# Side-chain replacements in a nanobody directed at RsfS

The site considered here on the ribosomal silencing factor RsfS from Chloroflexota poses a mixed chemical problem. Acidic side chains, which are costly to strip of water, lie beside aromatic and aliphatic ones, and a binder must accommodate both. All structures and binding effects below are computed rather than measured, and may be mistaken.

Target sequence: MDSNALARWIVDLVEEKQATDIVLLDIHDQTTIADYFVIATVDNERQAQAIESDLLEKLKVEQNIRPLGIEGSQERGSGWILLDYGDVIVHLFTEEARQYYKLEELWNKANVVVKVF

Starting nanobody sequence: EVQLVESGGRLVRTGGSLRLSCAASGYTRSLRSAGWFRQAPGKEREVVAAINFIIGKTWYADSVKGRFTISRDNAKNTVYLQMNSLKPEDTAVYYCARGTRYSLGYYSPSDMDYWGQGTQVTVSS

Co-folded model of the target and the binder:
Amino acid sequence: MDSNALARWIVDLVEEKQATDIVLLDIHDQTTIADYFVIATVDNERQAQAIESDLLEKLKVEQNIRPLGIEGSQERGSGWILLDYGDVIVHLFTEEARQYYKLEELWNKANVVVKVF
Amino acid sequence: EVQLVESGGRLVRTGGSLRLSCAASGYTRSLRSAGWFRQAPGKEREVVAAINFIIGKTWYADSVKGRFTISRDNAKNTVYLQMNSLKPEDTAVYYCARGTRYSLGYYSPSDMDYWGQGTQVTVSS
């Protein structure tokens, strides 16, 4: 599965799991570390962990894809879970954390290729 | 095959400023973090500053907060350490490091996979 296909697959899954304000950023011209960010808002830590678990299971079982790393899953109260799939990096934020970190402003030269409200 | 080369270490007076650079070459796509570490004679290597490349979050040792700034230039594969208000206590060999692992907070030497050769910073009275 190429990185564009993987990124779009992840967008569909997080939308199915009722994440909101989903943005797919194409960052490949801005950096050499990844091609895409998937950024989504979740209501709370429990929803974030549920989406994390479903991503891990379905990507492993259906696509034989495992992450290079996961951050924030074990840190309670952070409001931010990051799943690093190499070419695609998934960011699940609570609304408060998303507004605080403003990741999209840091990467404001990236092309927004998908937006799901 | 990843190589890190520090530059910019020199002798400066107390209160002076200095900018260290760390250029990376080779396959750098998997590198998710960078740090500056220092080792004074007879002491263990300690983390000074670190940056998570994914989110841009920085971390600083308490002894350098407000004086040192870590930054990066993705286009040049280069990480910088801007050191202001230097003190004799800042005298050390400064090492840059990169890792494939990263944290939303603290980094230690064991989190790093690649190291530079070190550059000497000496702060005189």

Numbering is sequential along each chain and follows no antibody scheme. In the binder's CDR1 loop, Arg29 forms salt bridges with target Asp35 and Asp87, hydrogen-bonds to the Thr32 backbone and rests against Ile33 and Ala34. Binder Arg32 pairs with target Asp84 and hydrogen-bonds to the backbones of Ile33 and Gly86. The binder also contributes Ile54 and Ile55 from CDR2 and Tyr102 from CDR3.

Each round modifies the best binder so far, called the reference, and is compared with it. Replacements carry forward only when the variant becomes the reference.

Round 1. The Ile55Leu variant is predicted to bind about as tightly as the reference, which stays. Both isomers lie against target Trp80, and leucine also reaches target Tyr101, without evident benefit.

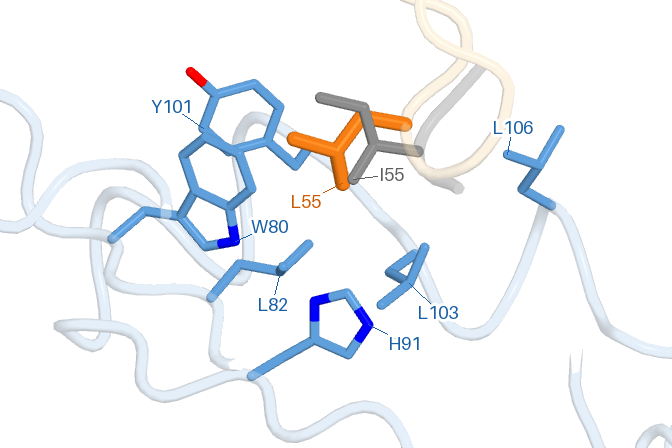
Ile55Leu near target Trp80 and Tyr101, with the old side chain gray, the new one orange and target residues blue. Here and below, any dashes link polar atoms that lie close in one sampled model; the discussion ignores those that don't recur across predictions.

Round 2. Under Ile54Leu, predicted affinity hardly moves, and the replacement is set aside. Leucine keeps the backbone hydrogen bond to target Trp107 and the contact with Phe37, but gives up Ile33, Leu82 and Ile89. Binder Leu104 gains contact with target Trp80, which may compensate.

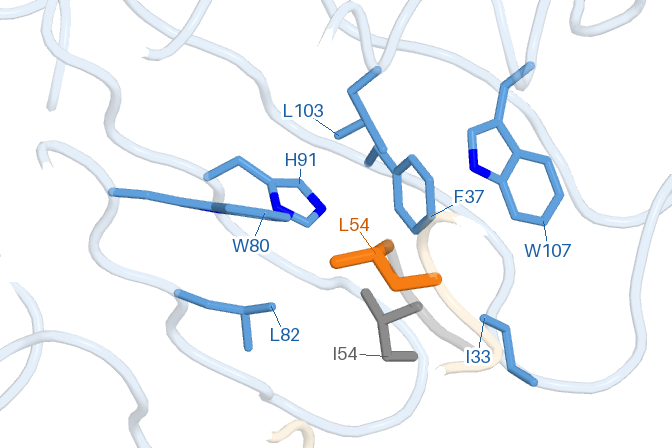
Ile54Leu among target Ile33, Phe37, Leu82 and Trp107.

Round 3. Once Arg29Thr and Ile54His are made, the modelled interaction is undermined. Threonine cannot supply arginine's salt bridges, and histidine puts a polar ring where isoleucine meets nonpolar target residues. The variant cannot be placed reliably on the target, so both explanations are inferences from the old contacts.

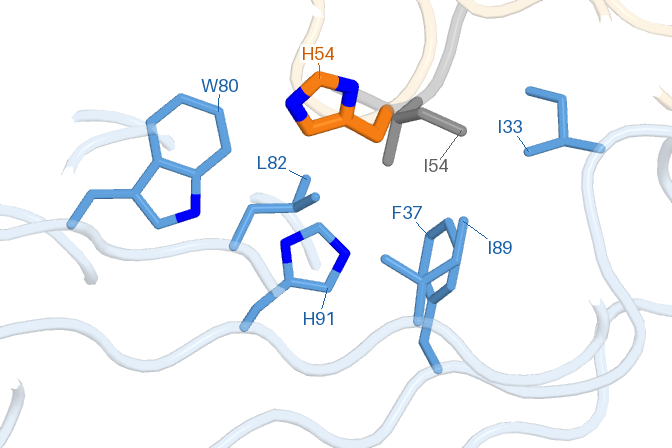
Ile54His with target Ile33, Phe37, Leu82 and Ile89.

Round 4. Relative to the reference, Tyr102Phe makes the predicted interaction stronger, and the variant becomes the reference. Removing the hydroxyl ends a hydrogen bond to target Asp84, but the ring stays against Glu71 and Leu82 and adds Trp80. Binder Asn77 gains a hydrogen bond to target Thr32, and binder Leu104 meets target Trp80. These gains plausibly outweigh the lost bond.

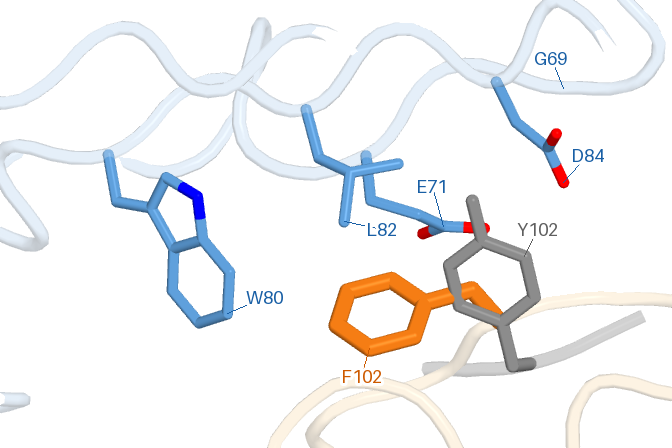
Tyr102Phe beside target Glu71, Trp80, Leu82 and Asp84.

Round 5. Together, Arg29Gly, Arg32Lys and Phe102Met appear to impair predicted binding severely. No dependable pose emerges. Glycine removes the side chain that pairs with target Asp35 and Asp87, lysine keeps a charge but lacks arginine's broad hydrogen-bonding group, and methionine removes the ring beside target Trp80. Their shares of the loss cannot be separated.

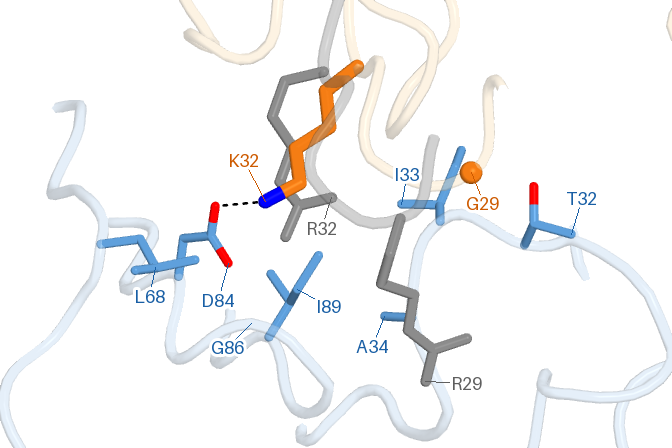
Arg29Gly and Arg32Lys near target Thr32, Ile33, Asp84 and Gly86.

Round 6. The computed reading of Arg29Met is probably a large loss in affinity. Methionine is long and flexible, but cannot form salt bridges with target Asp35 and Asp87 or donate a hydrogen bond to the Thr32 backbone. Although its placement is uncertain, this isolated replacement suggests that length alone cannot stand in for arginine.

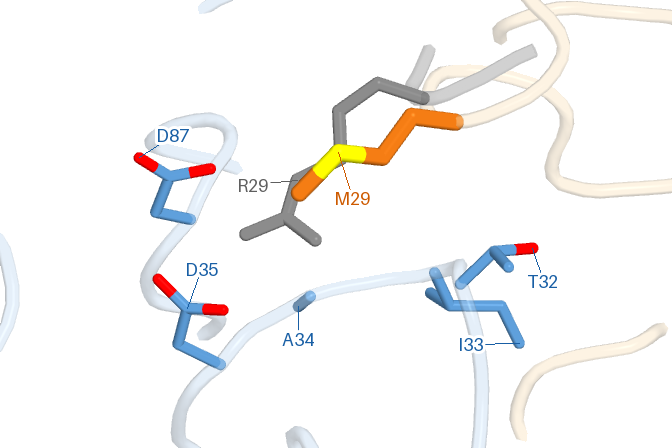
Arg29Met beside target Thr32, Asp35 and Asp87.

Round 7. The variant with Arg29Asn, Arg32Lys and Asp111Gly is predicted to bind far less tightly than the reference. Its geometry is unresolved. Binder Asp111, in CDR3, has no persistent target contact in the reference, so suspicion falls on losing the arginines that face the target's aspartates, though glycine could also loosen CDR3.

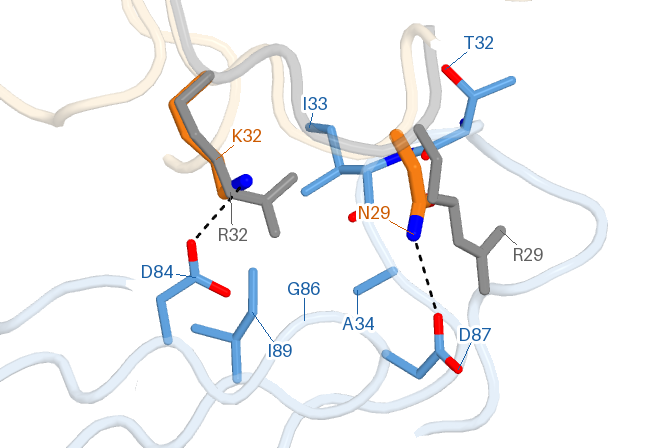
Arg29Asn and Arg32Lys with target Ile33, Asp84, Gly86 and Asp87.

Round 8. Under Phe102Arg, computed affinity stays about level, and phenylalanine is retained. Arginine still lies along target Glu71 and Leu82, while trading the Trp80 contact for packing and a salt bridge with Asp84. This position apparently borders acidic and nonpolar surface and can use either.

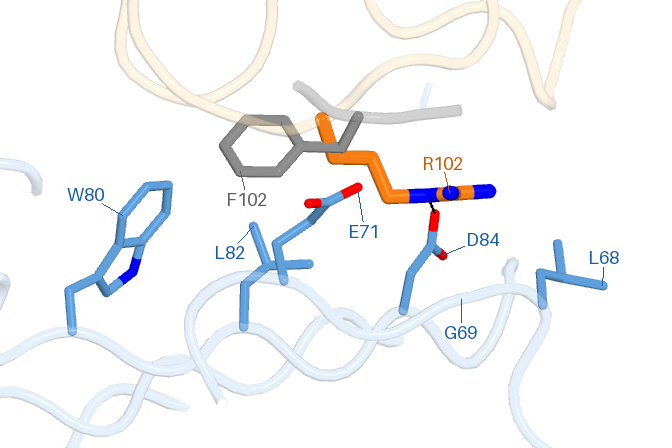
Phe102Arg among target Glu71, Trp80, Leu82 and Asp84.

Round 9. Once Arg29Thr is made alone, the predicted interaction is weakened. No trustworthy pose results, but a short, neutral side chain presumably leaves target Asp35 and Asp87 without their partner. This replacement is therefore unfavorable even without the histidine of round 3.

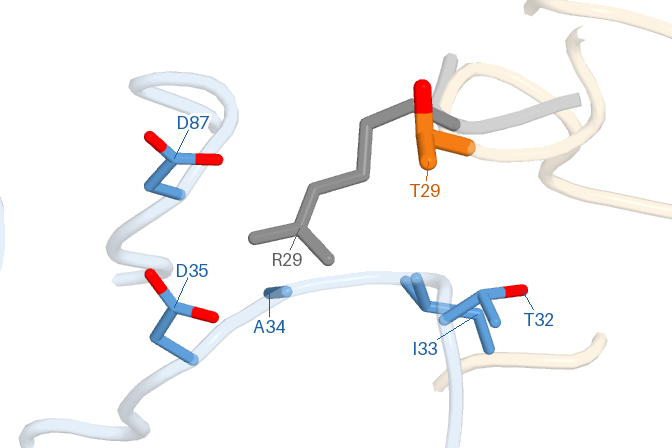
Arg29Thr near target Ile33, Asp35 and Asp87.

Round 10. Relative to the reference, Arg29Trp with Ser103Lys makes the modelled interaction weaker. Tryptophan forfeits the salt bridges and only grazes target Thr32 and Ile33. In CDR3, lysine brushes target Glu71 as lightly as serine does. Binder Ile54 gains contact with target Ile33, which seems too little to offset the lost charge pairing.

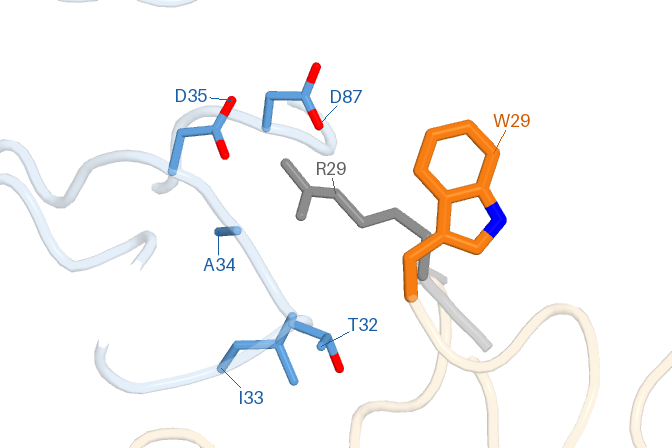
Arg29Trp with target Thr32, Ile33, Asp35 and Asp87.

Round 11. Arg29Asn, Leu104Pro and Tyr107Phe together appear to impair computed binding greatly. The complex has no reliable arrangement. Asparagine removes the charge facing target Asp35 and Asp87, while proline replaces a leucine touching target Trp80 and may distort CDR3. Binder Tyr107 has no lasting target contact to lose.

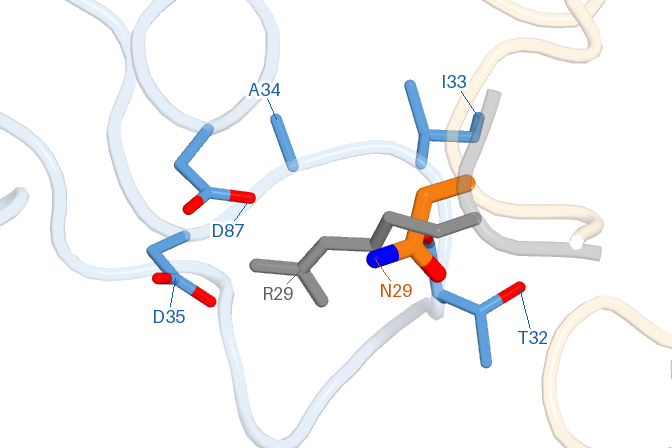
Arg29Asn beside target Ala34, Asp35 and Asp87.

Round 12. For Arg32Ile with Ile55Arg, the prediction is probably a large loss in affinity. Isoleucine cannot reproduce arginine's bonds to target Asp84 and the nearby backbone, and the new arginine brings charge to a position resting on target Trp80 and Tyr101. Either could be responsible, and no credible pose distinguishes them.

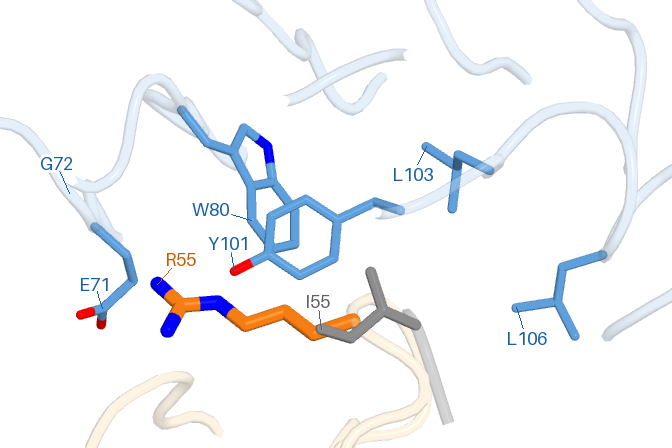
Ile55Arg, laid onto the earlier design's pose, near target Trp80 and Tyr101.

Round 13. The Ile54Leu variant, now carrying Phe102, is predicted to bind more tightly than the reference and replaces it. Leucine retains target Phe37 and the backbone bond to Trp107, leaves Ile89, and adds Trp80, His91 and Leu103. Binder Phe102 exchanges target Glu71 for Ile33 and Ile89, and binder Arg101 gains a hydrogen bond to the target's Ile70 backbone. The same replacement is neutral in round 2, so its benefit seems to depend on Phe102, perhaps because the side chains divide the nonpolar surface more effectively.

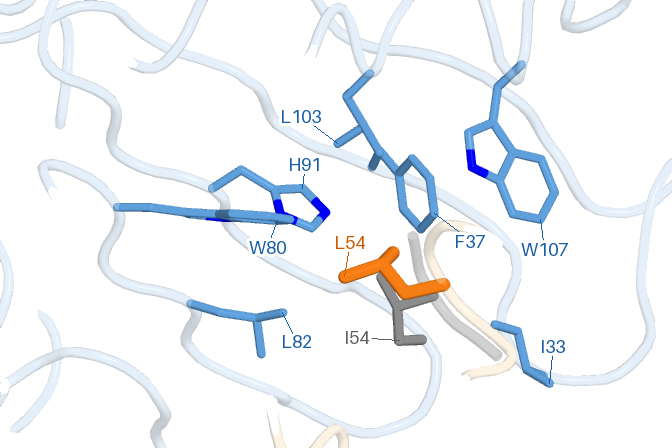
Ile54Leu among target Phe37, Trp80, His91 and Leu103.

Round 14. Under Arg29Gly, Arg32Ala and Arg101Lys, predicted affinity moves sharply downward. The CDR1 side chains serving target Asp35, Asp84 and Asp87 disappear, and lysine may not reproduce Arg101's salt bridge with target Glu71 or its bond to Ile70. With the pose uncertain, the individual effects remain unknown.

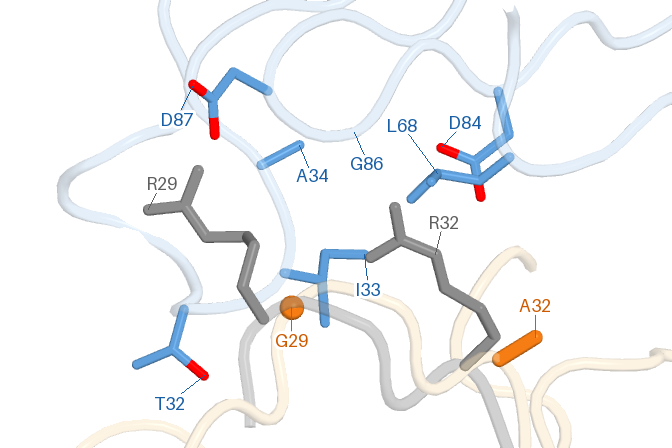
Arg29Gly and Arg32Ala, laid onto the earlier design's pose, near target Ile33, Asp84 and Asp87.

Round 15. Once Ser30Gly and Ile55Leu are made, the modelled interaction is strengthened, and both enter the reference. Serine has no stable target contact, whereas glycine forms a backbone-to-backbone hydrogen bond with target Thr32. Leucine keeps target Trp80 but loses Leu106. Binder Arg29 lifts off target Ile33 and Ala34, and binder Arg101 loses its bond to target Ile70. Glycine's conformational freedom may explain the gain, but it is not tested alone.

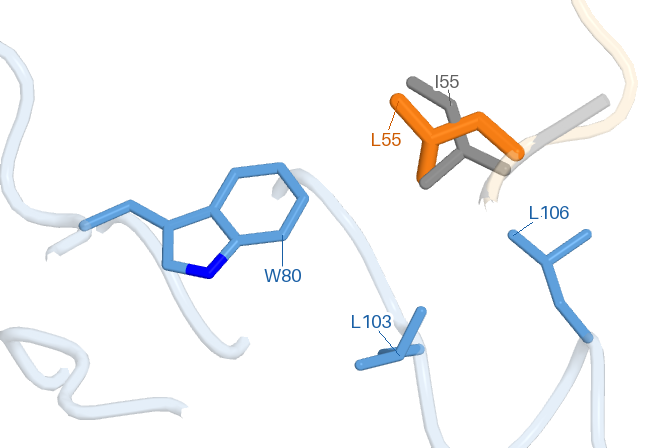
Ile55Leu with target Trp80, Leu103 and Leu106.

Round 16. Relative to the reference, Gly30Ser, Leu54Ile and Lys57Ile make the predicted interaction much weaker. Serine loses the bond to target Thr32. Ile54 keeps its backbone bond to target Trp107 but none of leucine's packing, and binder Phe102 withdraws from target Ile33, Asp84 and Ile89. Ile57, unlike lysine, touches target Tyr101, while binder Arg29 and Leu55 add some packing. These gains apparently cannot repay the losses.

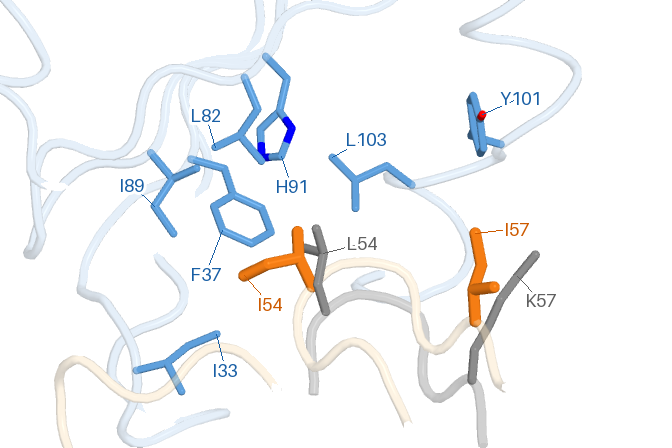
Leu54Ile and Lys57Ile near target Phe37, His91, Tyr101 and Leu103.

Round 17. Thr28Leu with Gly30Ser appears to impair modelled binding. Leucine loses threonine's faint contact with target Thr32, and serine again lacks the backbone bond to that residue. Binder Arg29 recovers its own bond to Thr32 and its contact with target Ala34, without rescuing the variant. This supports a role for Gly30, although Thr28Leu may contribute.

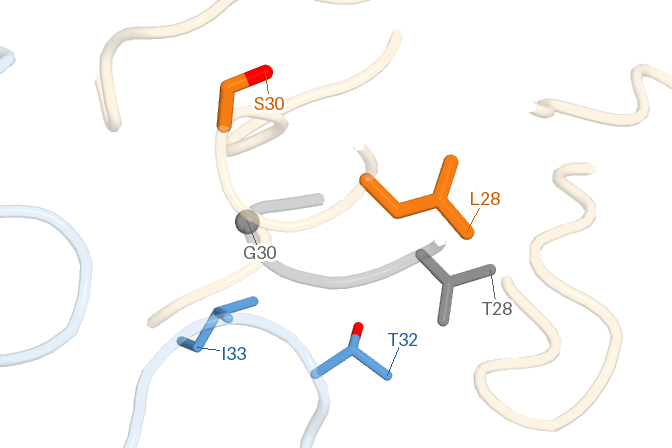
Gly30Ser and Thr28Leu beside target Thr32 and Ile33.

Round 18. The computed reading of Ser103Leu, Gly105Asn and Asp113Asn is probably a gain in affinity, and all three CDR3 replacements are kept. Where serine makes no sustained contact, binder Leu103 settles against target Trp80 and Leu82, and its backbone hydrogen-bonds to Glu71. That glutamate also gains a bond from the binder's Phe102 backbone and packing from Arg101. Positions 105 and 113 have no steady target partner before or after, so leucine is the likeliest contributor, though indirect effects remain possible.

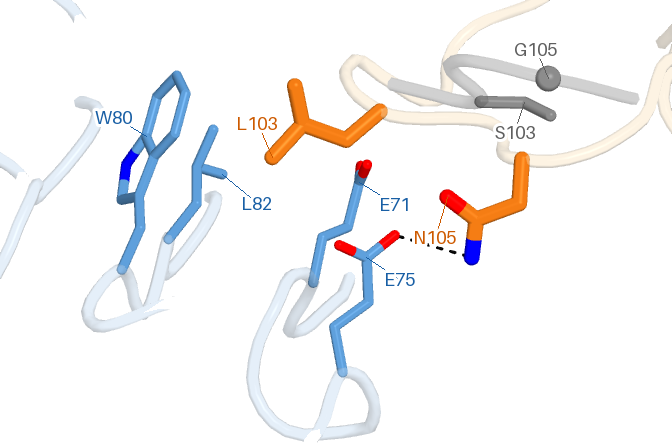
Ser103Leu and Gly105Asn with target Glu71, Trp80 and Leu82.

This last variant is the best overall and is predicted to bind far better than the starting nanobody, with a confidently modelled interface. It carries Ser30Gly, Ile54Leu, Ile55Leu, Tyr102Phe, Ser103Leu, Gly105Asn and Asp113Asn.

Final sequence: EVQLVESGGRLVRTGGSLRLSCAASGYTRGLRSAGWFRQAPGKEREVVAAINFLLGKTWYADSVKGRFTISRDNAKNTVYLQMNSLKPEDTAVYYCARGTRFLLNYYSPSDMNYWGQGTQVTVSS

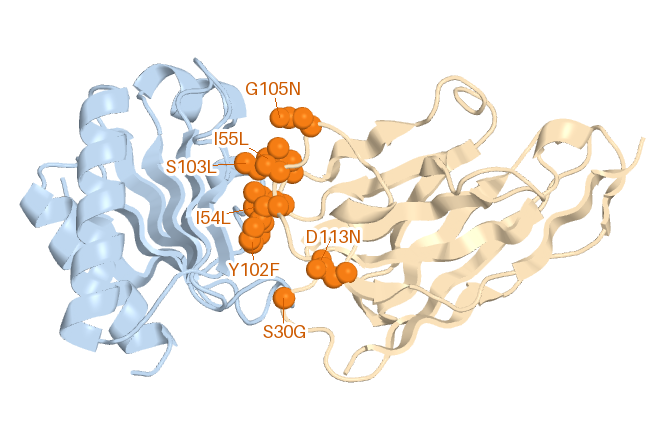
The final complex, with the target pale blue, the binder pale orange and side chains that differ from the start as orange spheres.

Against the target's acidic loops, the predictions favor arginine at binder positions 29 and 32, paired in the final model with target Asp35 and Asp84, respectively. The evidence is firmer for Arg29, because Arg32 is never replaced alone. Glycine is preferred to serine at position 30, plausibly because it lets the backbone approach the target.

Against the nonpolar surface around target Phe37, Trp80 and Leu82, they favor binder Leu54 together with Phe102, an aliphatic residue at 55 and probably leucine at 103, with the CDR3 backbone bonding to target Glu71. Arginine matches phenylalanine at 102 in the one background tested.

The predictions argue against neutral residues at 29, whether small or bulky, and against tyrosine at 102. Histidine at 54, arginine at 55 and proline at 104 also warrant caution, although each is tested only alongside the loss of a CDR1 arginine.